Researcher: The target is a pyrin domain-containing protein from Durocryptodira, possibly just one domain of it: MEKTVTDLLLETLEELGKDDLKRFKWKLKEIKVENQYNNIPWGKLETARPVDVAKELLNYYGEHYRVEVTIQVLRSIHRRDLTDRLTKATQAGKGVTKFFPHT

The starting binder is this nanobody: QVKLEESGGGLVQAGRSLRLSCAASEHNFSDYNLGWFRQAPGKERESVAVIFPFSGLASYADSVKGRFTISRDNAKKTLYLQMNSLKPEDTAVYYCAARSPDSRDYDSWGQGTQVTVSS

Predicted starting complex, target first:
Amino acid sequence: MEKTVTDLLLETLEELGKDDLKRFKWKLKEIKVENQYNNIPWGKLETARPVDVAKELLNYYGEHYRVEVTIQVLRSIHRRDLTDRLTKATQAGKGVTKFFPHT
Amino acid sequence: QVKLEESGGGLVQAGRSLRLSCAASEHNFSDYNLGWFRQAPGKERESVAVIFPFSGLASYADSVKGRFTISRDNAKKTLYLQMNSLKPEDTAVYYCAARSPDSRDYDSWGQGTQVTVSS
């Protein structure tokens, strides 16, 4: 059974405790993103559950950039320990440019 | 801020391949968003490919998907663009560029390297 990038993001967010999720949301609102994107407004994040945050990451940053943004925010709240599964998943799917399914 | 120097351009027949390199001079190279951009005569500069520093994921212009591959080697402080199945439409000056984590814009640029694809 292969987990999707969405599944991994959700699992990562669910592993944050209440305080760390709050810090994650705040940093996500403030992070410097590439000029073509807009930051997610606080109104969409303040009461968001992990599943809601995962949805907003996809909506605002798309399939690939959402992963980079998530890793950067986790690093900024000192939770680098949670980035390994995301990094591992992106390395295993080195066909990002020519997507190689995990068959 | 970051000194960037492209190489590997040249004249090549359509259908063939080229590999571009971009050497960087900064120790903090690994934290930068890096990209390849191109500008054809009379056209605006456009993004070709971007590689993200922490995930290692890349985004590509639709016109090059499946043909071009961006990669980076942090130990060598070098960015690459593998260009396969080249078309005359790929003719342009190619630039590498860097965006620091504190910026929204690419603010460091190389001098450019010419790629000319003949039919």

How does it sit?

Modeller: It spans two patches, with residues numbered sequentially along each chain. In CDR2, Phe52, Pro53, Phe54 and Leu57 lie against a helical face around the target's His64 and Glu68, while Ser55 hydrogen-bonds to target Glu68 and Thr90. At a target loop, Glu34 forms a salt bridge with CDR3's Arg99 and hydrogen bonds with Tyr106 and CDR1's Asn33. The binder's Arg104 and Asp105 also bond to that loop. All structures and binding outcomes here are computed estimates, and none has been measured.

Researcher: What does Phe54Met do to the nanobody?

Modeller: The calculation has no preference. The pose shifts and contact with target Gln72 goes, but methionine keeps the backbone bond to Glu68 and still covers Glu68, Ile71 and Arg75. A flexible hydrophobic chain seems an adequate stand-in for the ring. The starting design remains the current lead.

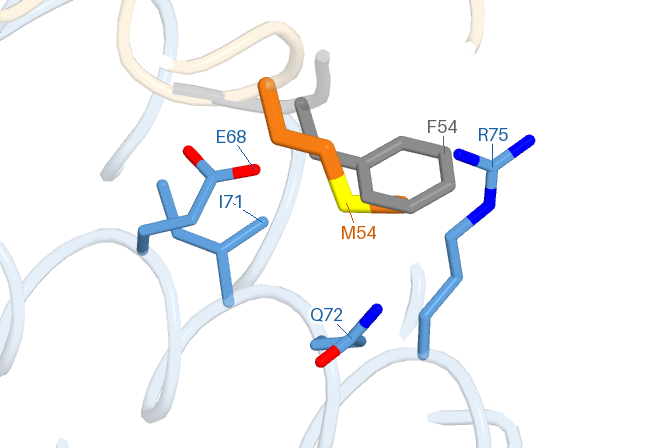
Phe54Met beside Glu68, Ile71, Gln72 and Arg75, with the old side chain gray, the new one orange and target residues blue. Throughout, dashed lines are the polar contacts of just the one model drawn; the description keeps to bonds found in a majority of the models.

Researcher: And Pro53Lys?

Modeller: It is neither favored nor disfavored, so it is not kept. Proline rests against target Glu68, whereas lysine, which has a backbone NH, hydrogen-bonds to it through the main chain. The pose shifts, and binder Arg104 reaches target Lys32.

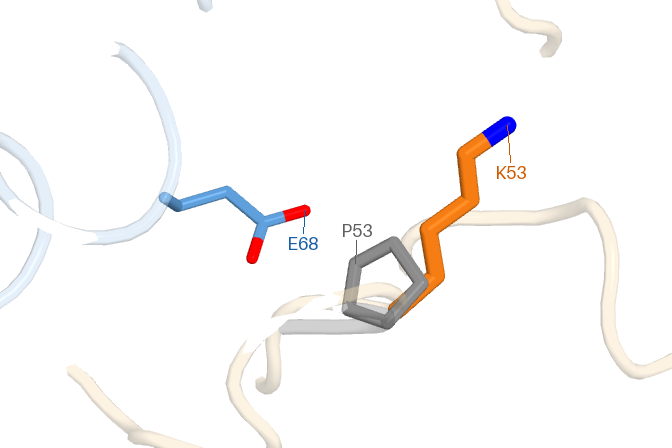
Pro53Lys beside target Glu68.

Researcher: What about Phe54Met with Asp105His?

Modeller: This candidate also comes out level and is left behind. Methionine again gives up target Gln72. Histidine keeps aspartate's hydrogen bond to target Asn35 and adds packing there, and binder Asp31 gains a salt bridge to target Arg75. Extra contacts need not improve predicted binding.

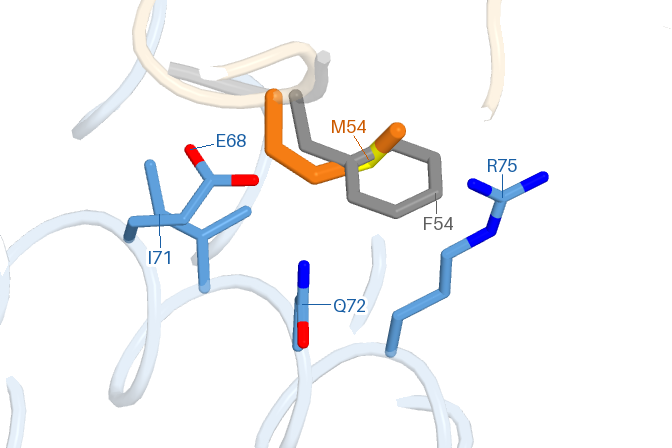
Phe54Met with target Glu68, Ile71, Gln72 and Arg75.

Researcher: Ser55Arg with Leu57Tyr?

Modeller: The calculation strongly disfavors them, and no reliable pose emerges. Serine sat close to target Glu68 and Thr90, and leucine covered His64, Val67, Thr90 and Val96. Larger side chains may crowd this area, though either could be responsible.

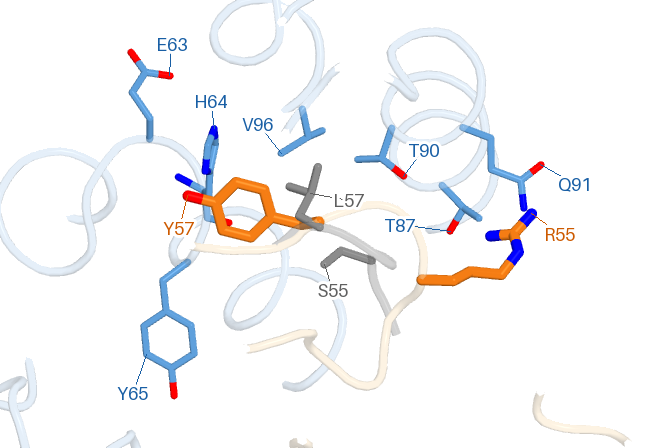
Ser55Arg and Leu57Tyr laid onto the earlier pose, near target His64, Thr90 and Val96.

Researcher: How does Phe52Trp fare?

Modeller: It makes no real difference and is not adopted. Tryptophan keeps phenylalanine's contacts with target His64, Tyr65 and Glu68, and also touches and hydrogen-bonds to Glu34. There appears to be room for a larger aromatic ring, without any reward.

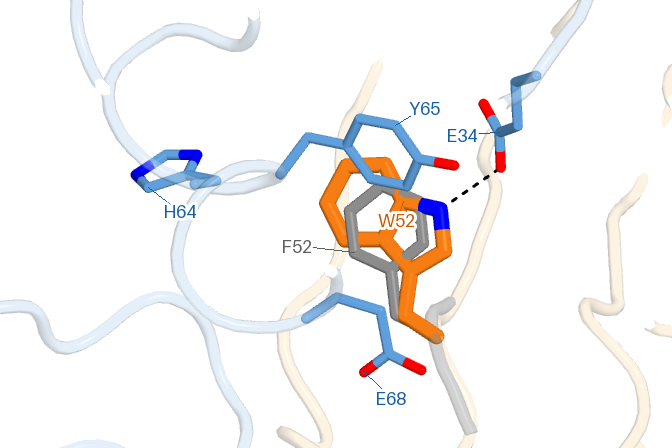
Phe52Trp among target Glu34, His64, Tyr65 and Glu68.

Researcher: Ala58Tyr with Arg104Ser?

Modeller: That pair is disfavored, and its placement is uncertain. Alanine only grazed target His64 and Thr97, but arginine bonded to the backbone of target Val33, Glu34 and Tyr37. Serine is probably too short to do that, although the tyrosine may also interfere.

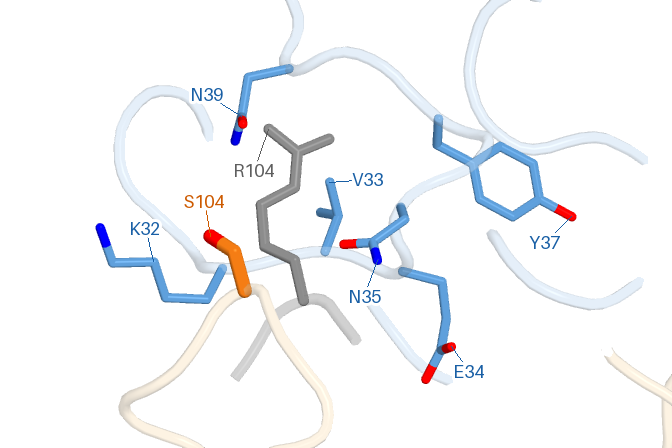
Arg104Ser by the target loop, including Val33, Glu34, Asn35 and Tyr37.

Researcher: Leu57Arg with Tyr106Phe?

Modeller: The calculation disfavors this candidate heavily and cannot place it with confidence. Arginine brings charge to leucine's largely hydrophobic site by target Val67 and Val96. Phenylalanine lacks the hydroxyl suited to bonding with target Glu34. Either could be costly.

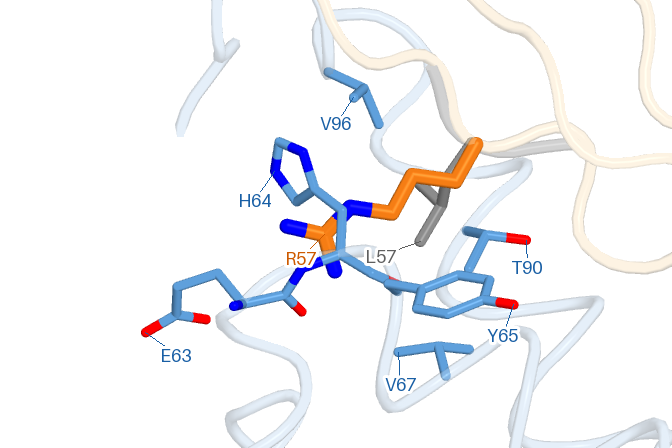
Leu57Arg laid onto the earlier pose, near target His64, Val67, Thr90 and Val96.

Researcher: Phe54Ile with Arg104His?

Modeller: They are disfavored, with no dependable pose. Isoleucine may not cover target Ile71 and Arg75 as the ring did, and histidine lacks arginine's reach toward the target loop's backbone. Their effects cannot be separated.

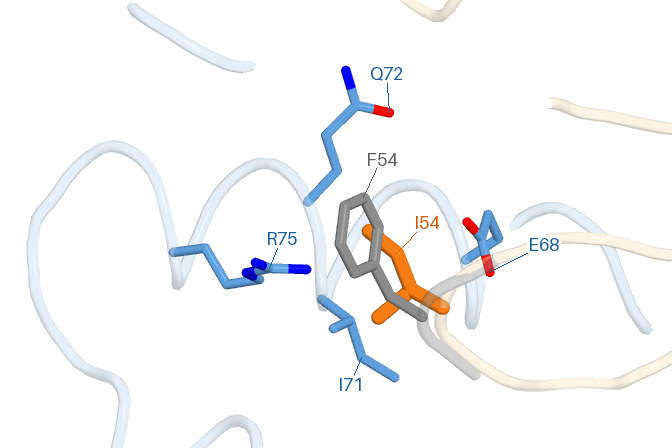
Phe54Ile with target Glu68, Ile71, Gln72 and Arg75.

Researcher: What about Phe54Val alone?

Modeller: It is strongly disfavored, leaving the pose unresolved. Since methionine is tolerated, aromaticity seems unnecessary. More likely, a short side chain that branches near the backbone cannot stretch along the target helix from Glu68 to Arg75.

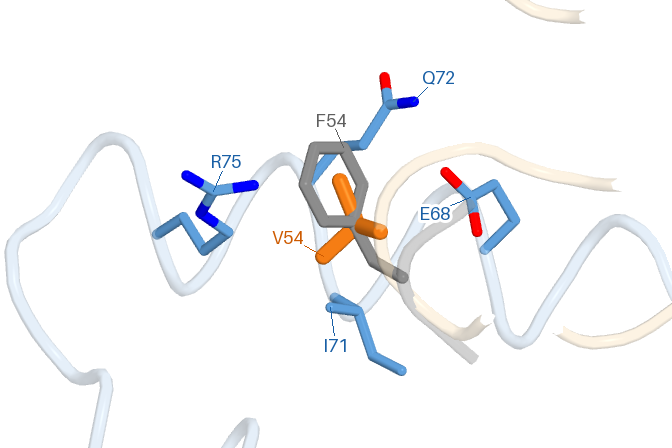
Phe54Val with target Glu68, Ile71, Gln72 and Arg75.

Researcher: Ser55Thr with Arg104Asp?

Modeller: The calculation disfavors the combination and gives no trustworthy pose. Threonine keeps a hydroxyl but adds a methyl near target Glu68 and Thr90. Aspartate puts a negative charge near Glu34 and cannot donate arginine's hydrogen bonds to the target backbone. That is a plausible cause, but it is not isolated.

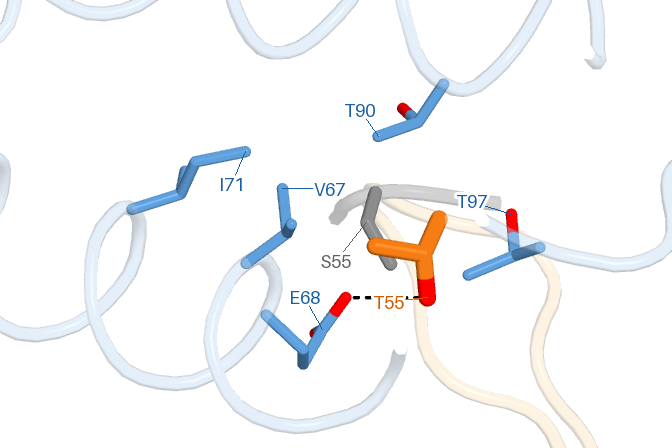
Ser55Thr near target Val67, Glu68, Ile71 and Thr90.

Researcher: And Ser55Tyr by itself?

Modeller: It is disfavored, again without a settled pose. Tyrosine's hydroxyl sits much farther from the backbone than serine's, so the close bonding to target Glu68 and Thr90 is probably hard to preserve.

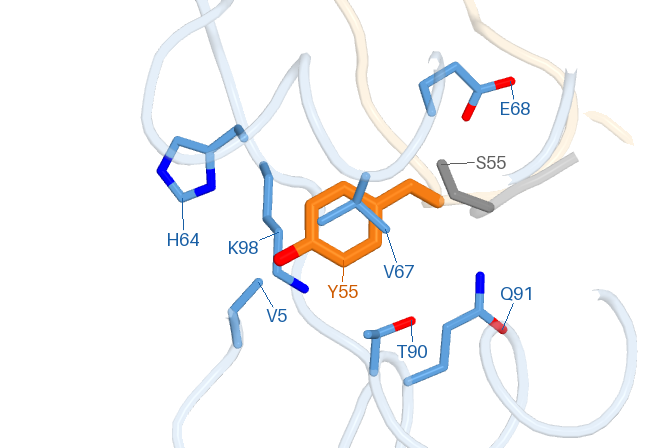
Ser55Tyr near target His64, Val67, Glu68 and Thr90.

Researcher: Pro53Ala with Asp107Gly?

Modeller: The calculation favors this candidate, which becomes the current lead. Alanine trades proline's packing against target Glu68 for a backbone hydrogen bond, while binder Arg104 stops packing against target Asn35. Position 107 has no stable target contact before or after. Lysine at 53 made the same bond without benefit, so that bond alone does not explain the gain, and neither substitution can take the credit.

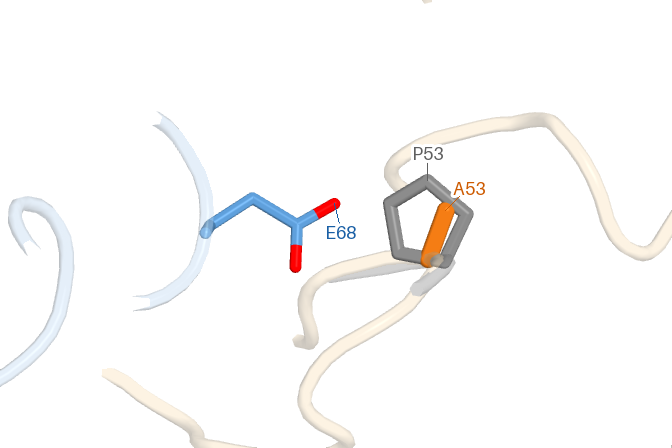
Pro53Ala beside target Glu68.

Researcher: From there, Phe52Glu with Pro101Val?

Modeller: They are sharply disfavored, and no convincing pose remains. Glutamate removes the ring lying against target His64 and Tyr65 and brings like charge toward Glu68. Proline only brushed target Lys32 and Gln72, so I suspect position 52, though valine could alter CDR3's shape.

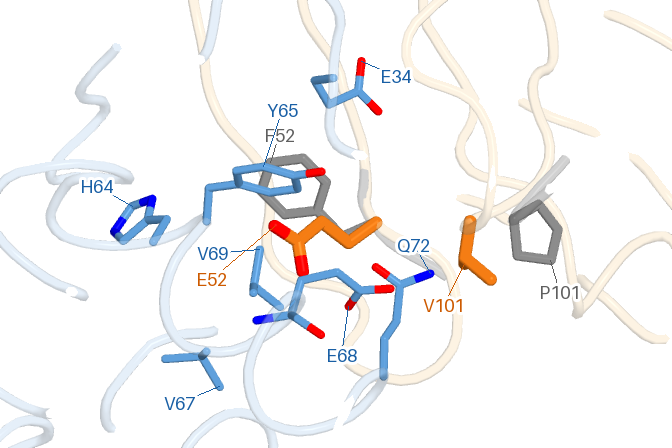
Phe52Glu and Pro101Val laid onto the earlier pose, near target His64, Tyr65, Glu68 and Gln72.

Researcher: Asn33His with Ala58Lys?

Modeller: This candidate is disfavored. Histidine leans on target Glu68 instead of bonding to Glu34, and lysine loses the backbone bond to target His64 that alanine makes in the current lead. The pose shifts: binder Phe52 leaves His64, and Ser55 loses target Val67 and Thr90. New bonds from binder Ser55 and Arg104 apparently do not compensate.

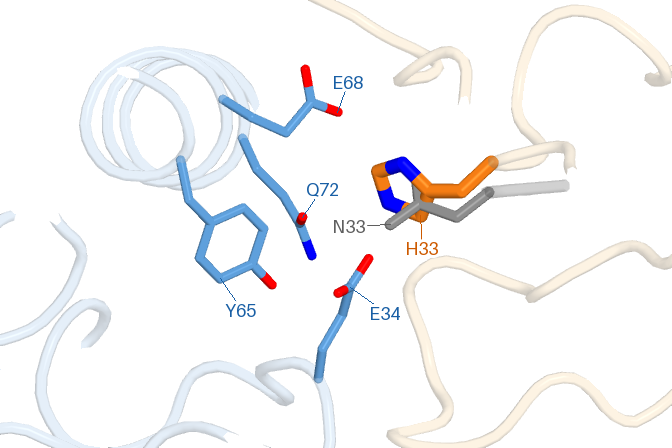
Asn33His with target Glu34, Tyr65, Glu68 and Gln72.

Researcher: What does Pro101Gln do?

Modeller: It is favored by the calculation and joins the current lead. Like proline, glutamine only skims target Lys32 and Gln72, now with Glu68 too. Binder Arg104 gains a bond to the backbone of target Asn35, while Ser55 loses contact with Val67. Replacing rigid proline may let CDR3 settle better, but the direct contacts explain little.

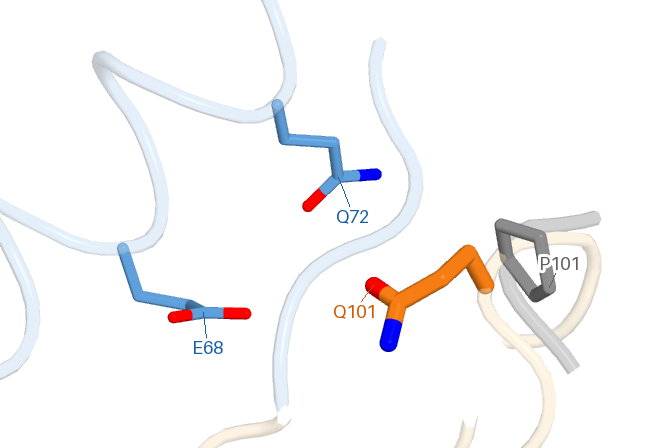
Pro101Gln near target Glu68 and Gln72.

Researcher: Phe54Met with Ser59Val?

Modeller: The calculation favors the pair, making it the current lead. Methionine keeps phenylalanine's contacts with target Glu68, Ile71 and Arg75 but drops a backbone bond to Gln91, and binder Arg104 loses its new Asn35 bond. Serine grazed target Tyr37, and valine also brushes Gln36 and His64. Methionine was neutral earlier, which hints at valine, but the background has changed and the contacts offer no clear cause.

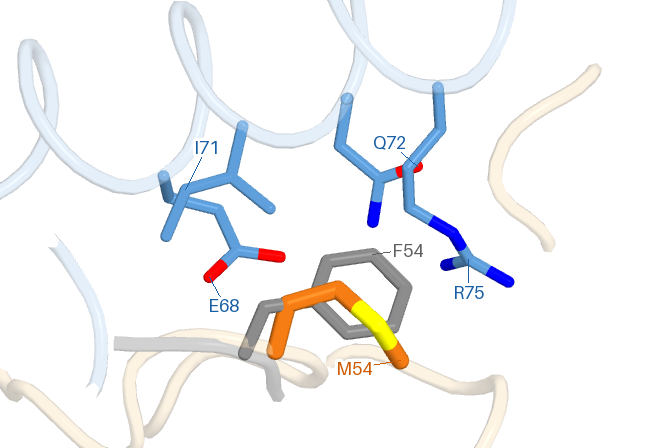
Phe54Met with target Glu68, Ile71, Gln72 and Arg75.

Researcher: Arg99Trp?

Modeller: It is strongly disfavored, with no secure pose. Arginine lay against target Glu34 and formed a salt bridge with it. Tryptophan is bulky and uncharged, so lost charge pairing, crowding or both probably account for the drop.

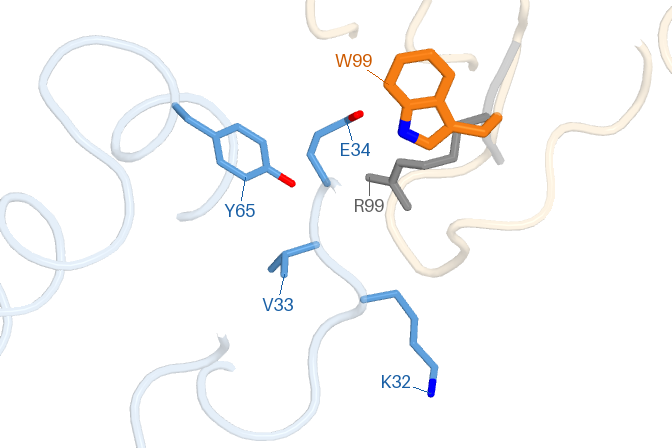
Arg99Trp laid onto the earlier pose, near target Lys32, Val33, Glu34 and Tyr65.

Researcher: Phe52Trp with Val59Leu?

Modeller: The calculation disfavors them. Tryptophan again adds a bond to target Glu34, and leucine presses against target His64 and Lys98 where valine made only light contacts. The pose shifts, adding contacts with target Gln72 and Asn35, but binder Asn33, Leu57 and Ala58 lose target Glu34, Val67 and His64, respectively. The added bulk together may displace established contacts.

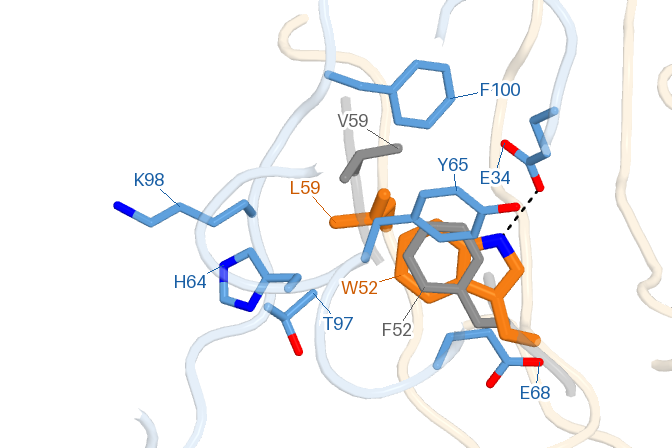
Phe52Trp and Val59Leu near target Glu34, His64, Tyr65, Glu68 and Lys98.

Researcher: And Tyr106Val?

Modeller: It is heavily disfavored, and the pose becomes unreliable. Tyrosine both rested against target Glu34 and hydrogen-bonded to it. Valine has neither the reach nor the hydroxyl, which likely explains the loss.

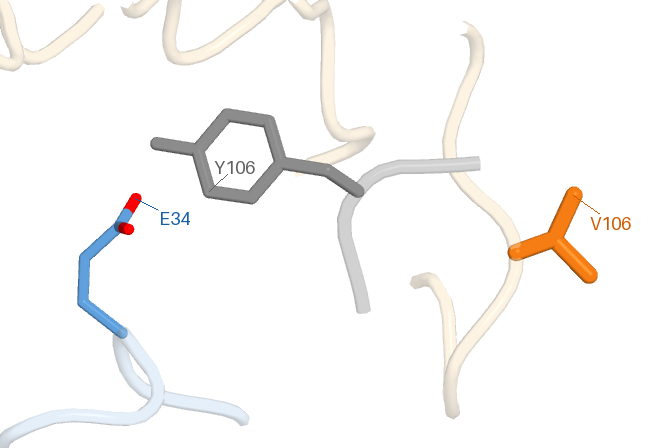
Tyr106Val laid onto the earlier pose, beside target Glu34.

Researcher: Which design comes out best overall?

Modeller: The one carrying Pro53Ala, Phe54Met, Ser59Val, Pro101Gln and Asp107Gly. Its interface is confidently modelled, and its predicted binding is far better than the start's: QVKLEESGGGLVQAGRSLRLSCAASEHNFSDYNLGWFRQAPGKERESVAVIFAMSGLAVYADSVKGRFTISRDNAKKTLYLQMNSLKPEDTAVYYCAARSQDSRDYGSWGQGTQVTVSS

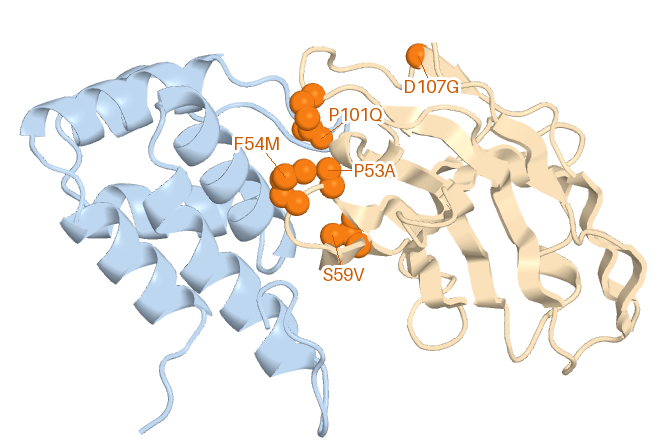
The final complex, with the target pale blue, the binder pale orange and side chains that differ from the start as orange spheres.

Researcher: So what does this target want from a binder?

Modeller: The predictions favor holding both patches. Target Glu34 is best surrounded by the binder's positively charged Arg99 and hydrogen-bonding Tyr106 and Asn33, with the long Arg104 bonding to the loop backbone. On the helical face, they favor an aromatic ring at binder position 52, a long hydrophobic side chain at 54, small serine at 55 and leucine at 57, with CDR2's backbone bonding to target Glu68, Thr90 and His64. Glutamine is favored over proline at 101, where it ends up against target Gln72. Ala53, Val59 and Gly107 are favored only as parts of pairs.

The predictions argue against valine at 54 or 106, tyrosine at 55 and tryptophan at 99. On the weaker evidence of paired substitutions, they also suggest avoiding charge at 52 or 57, bulk at 58 and shorter side chains at 104.